Engineer: The target is a DUF1858 domain-containing protein from Bacillota.

Target sequence: MDINNLTKLAELFKQYPFLKDELVKYSDKFAALNNPLAKAVVSQVNLEQVSQTSGLDVNTLIAKIKEIIAAHQA

Starting minibinder sequence: SYLSEEEIIRFIKKIMKFIKRRFKEAKKASKEERRRILRKLMRDVKEQFKEIKKKVDEEQREEVDEFWLFVRPLLRHEMKKVLKND

Computed backbone of the complex, before any changes:
Amino acid sequence: MDINNLTKLAELFKQYPFLKDELVKYSDKFAALNNPLAKAVVSQVNLEQVSQTSGLDVNTLIAKIKEIIAAHQA
Amino acid sequence: SYLSEEEIIRFIKKIMKFIKRRFKEAKKASKEERRRILRKLMRDVKEQFKEIKKKVDEEQREEVDEFWLFVRPLLRHEMKKVLKND
């Protein structure tokens, strides 16, 4: 799938079920994704918004997501 | 009795839809009205989280509080974007 700053978390987690846990392992800034209530927001937020709330640069975030996906496809 | 986890999630989904409607209204409003709409929105969302907390046990209140700490910065960021992109 095409992954850019407008890609929604729900789309990523649907296509790559392992991604949530790997992001939490990568940085504690994603710990909120383990909150059971996060299900209410993942359909509404994109990577630009995650970048803003985490403080992580959006391009760095996208690069890391692609790296995780590539590692799981190998 | 207290709300189930699924009932809490449904409540929060309704809050997210409410937020989206208010942002649509703010984008159509005059610059001064937009500011008033967004200030009221922040208060309204905070009050809705308080209402959820009244209906859940202590452990779930901590989860709701933790989730609010995630939502609040996101909401503030989106408000700043709307106020800058008149």

Analyst: All structures and outcomes here are computed predictions, judged at the binding interface, rather than measurements.

Engineer: Which direction does binding move with p.Glu66Tyr, p.Phe67Thr and p.Leu74Gln in the binder?

Analyst: Downward, in the prediction, so the starting design remains our template. These helix 3 positions originally hydrogen-bond to target Asn35, cover Leu37, Ala38 and Val41, and touch Gln49 and Thr53, respectively. The mutant cannot be placed reliably. Turning two hydrophobic contacts polar may be the cost.

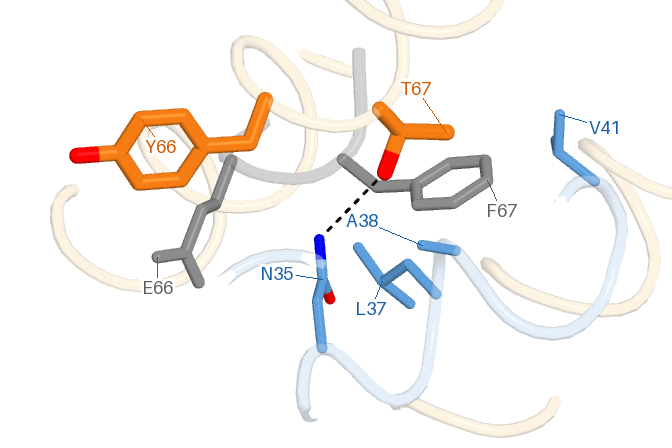
Replacements p.Phe67Thr and p.Glu66Tyr, old side chains gray and new orange, with target Asn35, Leu37, Ala38 and Val41 in blue. These views use one predicted model apiece and draw its polar contacts as dashes; only those that persist from model to model count as bonds in the text.

Engineer: Does the mutant with p.Leu38Phe, p.Glu63Leu and p.Leu74Met bind more tightly or more loosely than the template?

Analyst: More tightly, as modelled, and it becomes the template. Binder position 38, in helix 2, makes no lasting target contact either way. Leu63 keeps the backbone hydrogen bond to target Asn35 and now packs against it as well as Pro36. Flexible Met74 adds target Val45 to Gln49 and Thr53. The extra packing plausibly helps, though no replacement is isolated.

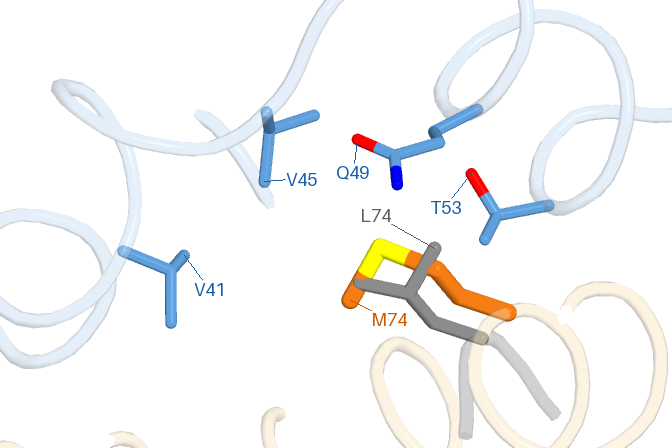
Replacement p.Leu74Met with target Val41, Val45, Gln49 and Thr53.

Engineer: How would p.Ile9Leu, p.Met16Gln and p.Met74Gly change engagement with the target?

Analyst: They greatly weaken predicted engagement. In the template's helix 1, Ile9 meets target Leu37, Lys39 and Ala40, and Met16 meets target Val41. No trustworthy pose emerges for the mutant, but glycine has no side chain to replace Met74's packing and may destabilise helix 3.

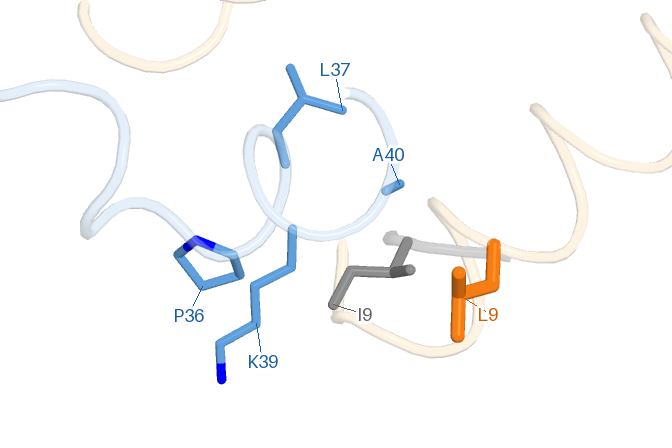
Replacement p.Ile9Leu with target Pro36, Leu37, Lys39 and Ala40.

Engineer: Characterise the effect of p.Lys20Arg on binding.

Analyst: Neutral: computed binding is about the same, and the template stays. Both long, positive side chains only graze target Gln44 from helix 1.

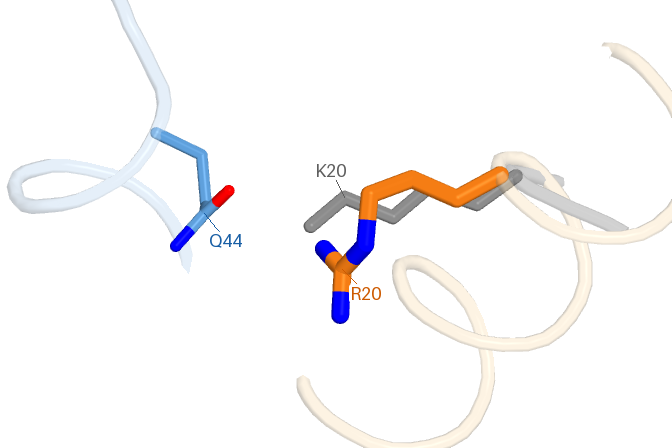
Replacement p.Lys20Arg with target Gln44.

Engineer: How would binding shift if the binder took on p.Phe67Tyr?

Analyst: It is expected to weaken sharply. Binder Phe67 rests on target Leu37, Ala38 and Val41, a nonpolar patch that may offer an added hydroxyl no partner. Without a dependable mutant pose, that remains an inference.

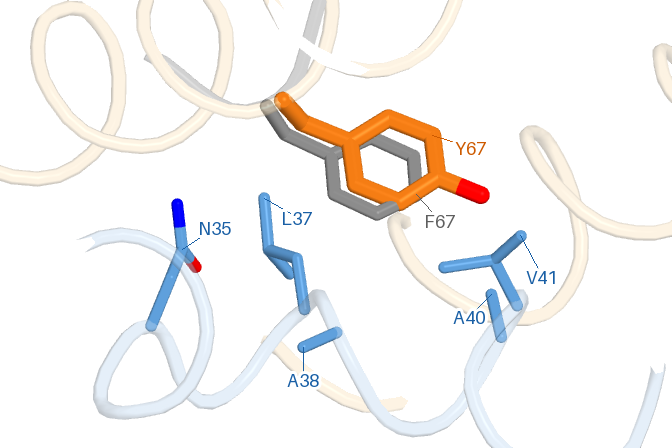
Replacement p.Phe67Tyr with target Asn35, Leu37, Ala38 and Val41.

Engineer: Does combining p.Glu5Tyr, p.Met16Leu and p.Glu78Arg improve binding?

Analyst: No, it is a large predicted regression. The template's Glu5 touches target Pro36, Met16 touches target Val41, and Glu78 hydrogen-bonds to target Gln49. The mutant's placement is too uncertain to show what goes missing.

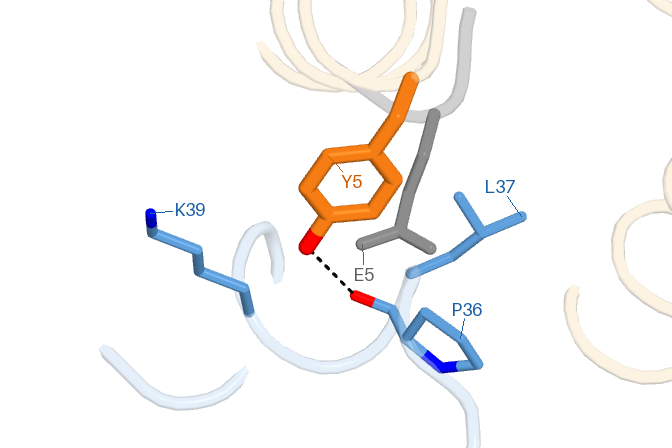
Replacement p.Glu5Tyr with target Pro36, Leu37 and Lys39.

Engineer: Which way does binding move with p.Glu5Ile, p.Met74Phe and p.Glu78Asp?

Analyst: Downward, by prediction. Binder Ile5 adds target Leu37 to Pro36, but Phe74 keeps only target Thr53, and the shorter Asp78 lets go of target Gln49. Binder Glu66 and Phe70 also lose their respective links to target Asn35 and Thr53. A rigid ring may follow this surface less well than methionine.

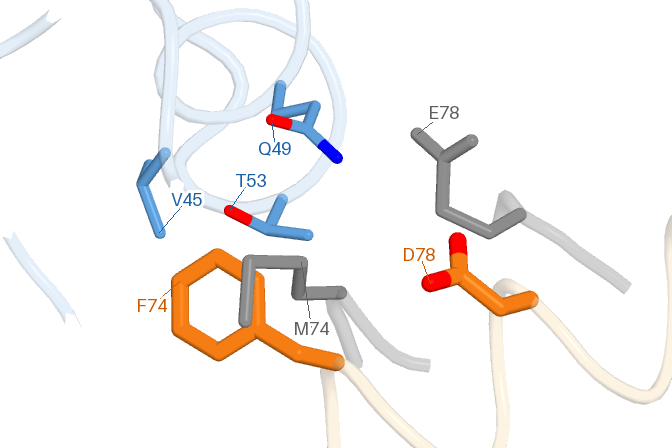
Replacements p.Met74Phe and p.Glu78Asp with target Val45, Gln49 and Thr53.

Engineer: Is binding tighter or looser with p.Leu63Tyr?

Analyst: Looser, as modelled. Tyrosine retains leucine's contacts and adds target Leu37, yet binder Phe67 loses target Ala38 and binder Phe70 loses target Ala32. The bulkier ring seems to gain its contact at its neighbours' expense.

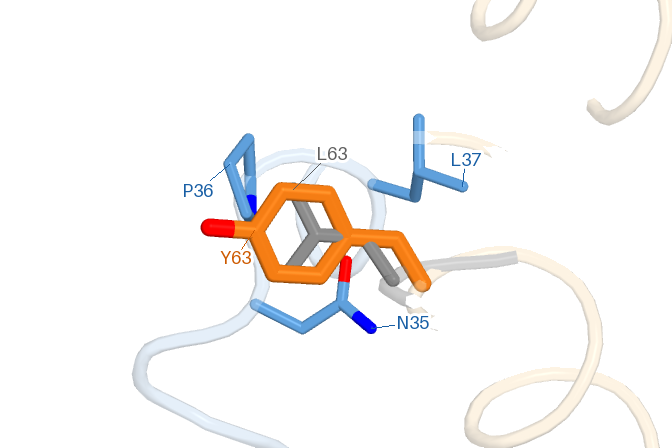
Replacement p.Leu63Tyr with target Asn35, Pro36 and Leu37.

Engineer: How would p.Phe67Met change engagement?

Analyst: It greatly strengthens predicted engagement, and this mutant becomes the template. Methionine keeps target Leu37 and Ala38, trading Val41 for Asn35. Binder Met16, Leu63 and Glu66 gain target Gln44, Leu37 and Ala32, respectively, though binder Val64 loses Leu37. A slimmer, flexible hydrophobic side chain may let both contacting helices settle better.

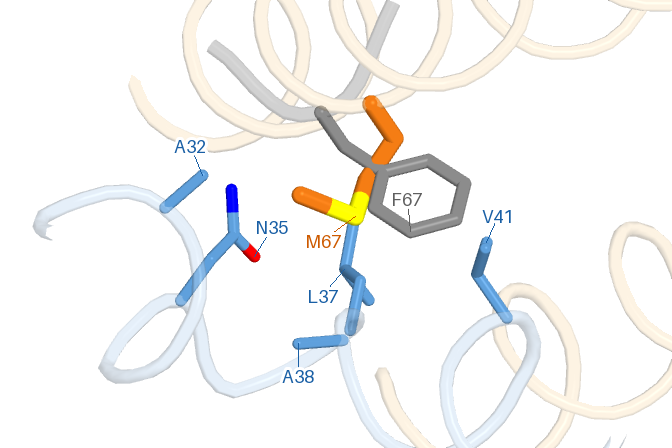
Replacement p.Phe67Met with target Ala32, Asn35, Leu37, Ala38 and Val41.

Engineer: Characterise the effect of p.Glu66Lys, p.Phe70Tyr and p.Glu78Asp.

Analyst: Strongly unfavourable: computed binding suffers, with no reliable pose. Lysine reverses the charge of a residue hydrogen-bonded to target Asn35, tyrosine adds a hydroxyl to a ring lying against target Ala32, Val41 and Thr53, and aspartate shortens the reach toward target Gln49. Their shares cannot be separated.

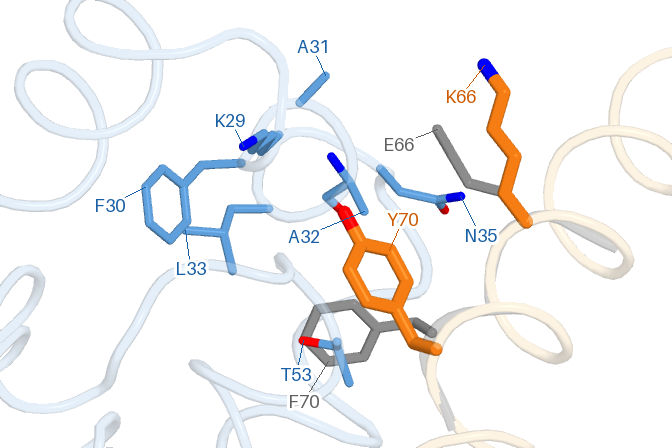
Replacements p.Phe70Tyr and p.Glu66Lys, laid onto the earlier design's pose, with target Ala32, Leu33, Asn35 and Thr53.

Engineer: How would binding shift with p.Ile8Trp, p.Ile9Ala and p.Leu63Pro?

Analyst: It is predicted to weaken. Binder Trp8 adds a hydrogen bond to target Leu37's backbone, but Ala9 gives up isoleucine's packing and merely brushes target Ala40. Pro63 keeps the backbone bond to target Asn35 while losing packing there and on Pro36. Other contacts shift both ways. The lost packing may outweigh the new bonds.

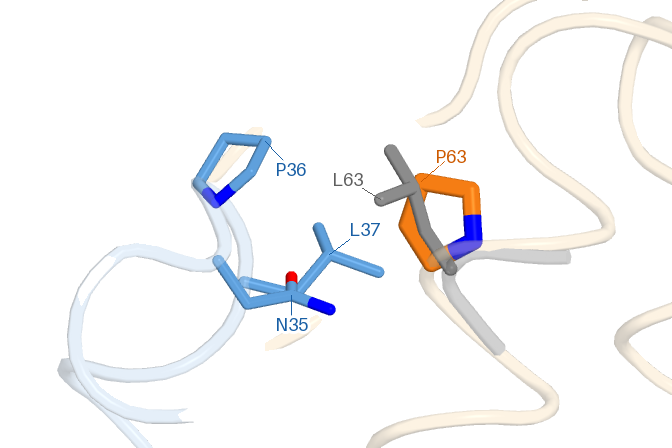
Replacement p.Leu63Pro with target Asn35, Pro36 and Leu37.

Engineer: Does p.Glu78Ala represent an improvement?

Analyst: No, predicted binding is about level, so the template stands. Alanine gives up the hydrogen bond and packing with target Gln49, suggesting that they contribute little, perhaps because water serves equally well as a partner.

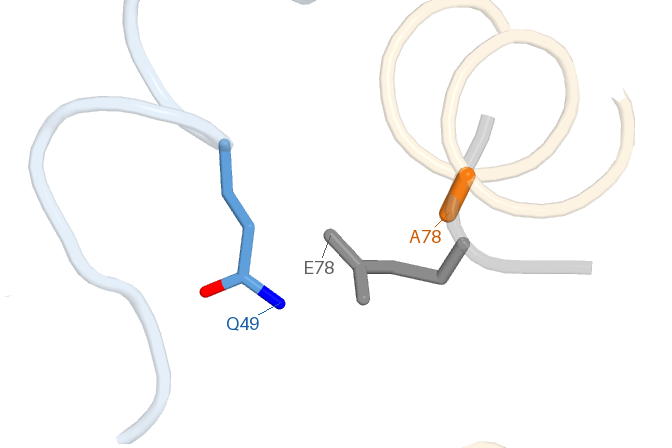
Replacement p.Glu78Ala with target Gln49.

Engineer: Which direction does binding move with p.Arg10Glu?

Analyst: The prediction stays essentially flat, and the template is kept. Neither residue at this helix 1 position steadily touches the target, which probably explains why reversing the charge is tolerated.

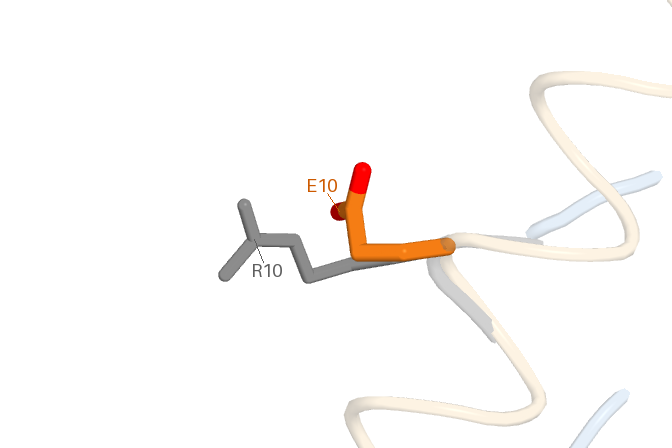
Replacement p.Arg10Glu, with no target residue near enough to draw.

Engineer: Does the p.Met74Gln mutant bind more tightly or more loosely?

Analyst: Far more loosely, as computed. Glutamine still touches target Gln49 and gains a hydrogen bond to Thr53, but loses Val45. The two side chains are similar in size, so methionine's nonpolar character appears to matter.

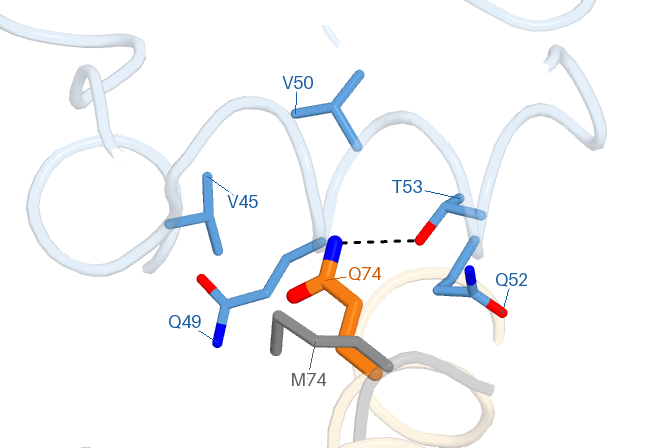
Replacement p.Met74Gln with target Val45, Gln49 and Thr53.

Engineer: How would p.Met67Glu change engagement?

Analyst: It weakens modelled engagement. Glutamate preserves packing on target Asn35, Leu37 and Ala38 and even hydrogen-bonds to Asn35, but binder Phe70 loses target Ala32 and binder Met74 loses target Val45. Putting a charge against this nonpolar patch probably costs more than the bond returns.

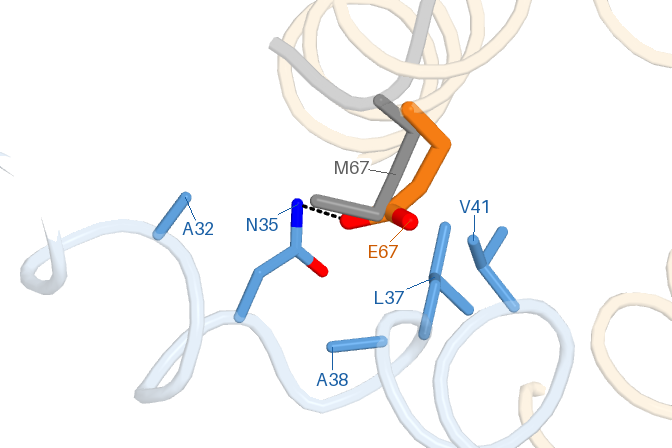
Replacement p.Met67Glu with target Ala32, Asn35, Leu37 and Ala38.

Engineer: Characterise the effect of p.Lys13Glu, p.Lys20Asn and p.Glu78Ala.

Analyst: Favourable: predicted binding improves, and all three enter the template. Where binder Lys13 touches only target Ala40, Glu13 also packs against target Gln44 and hydrogen-bonds to it and Ser43. Binder Asn20 replaces a disengaged lysine and bonds to target Gln44's backbone and to Gln49, which Ala78 releases. Since p.Glu78Ala alone is neutral, the new polar network from helix 1 is the likelier cause.

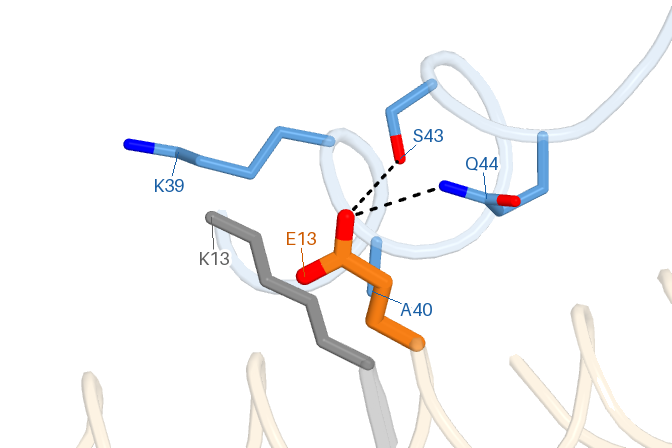
Replacement p.Lys13Glu with target Ala40, Ser43 and Gln44.

Engineer: How would binding shift if the binder took on p.Glu13Lys, p.Gln60Arg and p.Phe70Trp?

Analyst: It is expected to weaken. Binder Lys13 forfeits the hydrogen bonds to target Ser43 and Gln44, while position 60 stays off the interface. Trp70 keeps phenylalanine's contacts and adds target Leu33, and binder Met67 shifts from target Val41 to Ala32. The lost bonds are a plausible cause, though tryptophan's bulk could contribute.

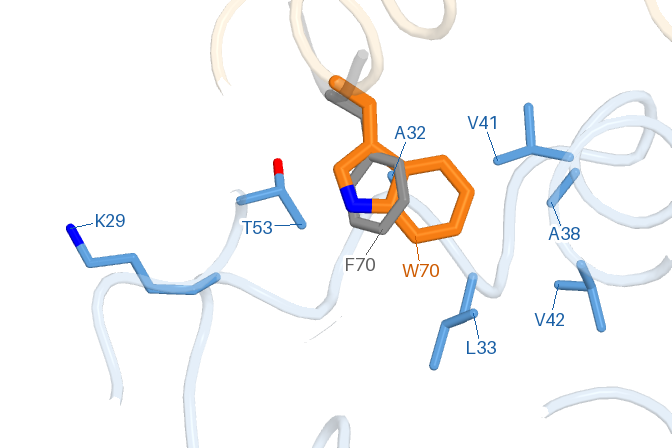
Replacement p.Phe70Trp with target Ala32, Leu33, Val41 and Thr53.

Engineer: Is the mutant with p.Glu5Gln, p.Val71Glu and p.Met74Phe an improvement?

Analyst: No, it is a large regression in predicted binding. Binder Gln5 settles against target Pro36, but Phe74 again loses target Val45 and Gln49, and Glu71 puts a charge where valine skims target Val41. Binder Asn20 also loses its bond to target Gln44, and Glu66 and Met67 shed some packing. The ring and the charge may both disturb the fit.

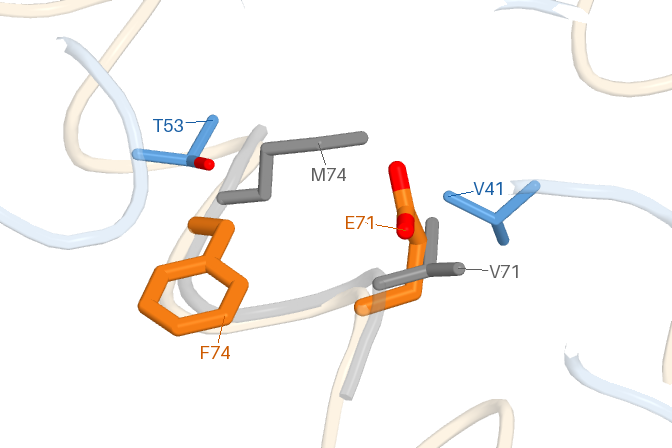
Replacements p.Met74Phe and p.Val71Glu, with the old binder laid onto the new pose, beside target Val41 and Thr53.

Engineer: Which design comes out best overall?

Analyst: The template carrying p.Lys13Glu, p.Lys20Asn, p.Leu38Phe, p.Glu63Leu, p.Phe67Met, p.Leu74Met and p.Glu78Ala. Its interface is confidently modelled, and its predicted binding is far better than the starting design's.

Final sequence: SYLSEEEIIRFIEKIMKFINRRFKEAKKASKEERRRIFRKLMRDVKEQFKEIKKKVDEEQRELVDEMWLFVRPMLRHAMKKVLKND

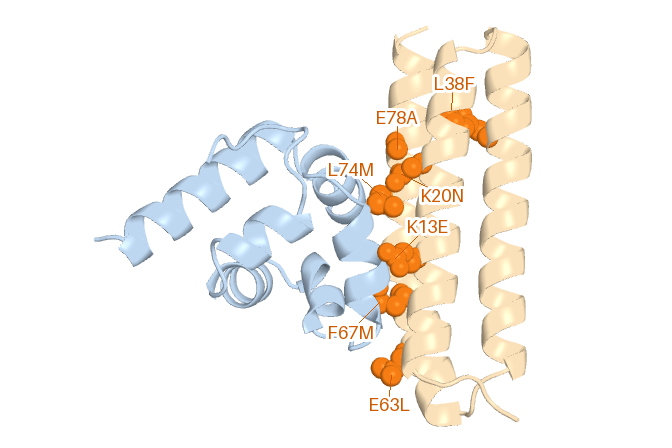
The whole final complex, target pale blue and binder pale orange, with side chains that differ from the start as orange spheres.

Engineer: What does this target want from a binder?

Analyst: The predictions favour an adaptable hydrophobic face on helix 3. Binder Met67 suits target Asn35, Leu37, Ala38 and Val41, and binder Met74 suits target Val45, Gln49 and Thr53. Single replacements support both choices. Alongside them, the binder's Leu63 covers the target's Asn35 and Pro36 loop, Glu66 hydrogen-bonds to Asn35, and Phe70 spans target Ala32, Val41 and Thr53.

On helix 1, they favour nonpolar Ile8, Ile9, Ile12 and Met16 against target Leu37, Ala40 and Val41, with Glu13 and Asn20 supplying hydrogen bonds to target Ser43, Gln44 and Gln49, although that evidence comes from contacts and grouped replacements. Binder positions 10 and 78 tolerate glutamate and alanine, respectively.

They disfavour polar or charged side chains at binder positions 67 and 74, tyrosine at 63, aromatic rings at 67 and probably a ring at 74. On that hydrophobic face, an added hydrogen bond does not appear to repay the loss of nonpolar packing.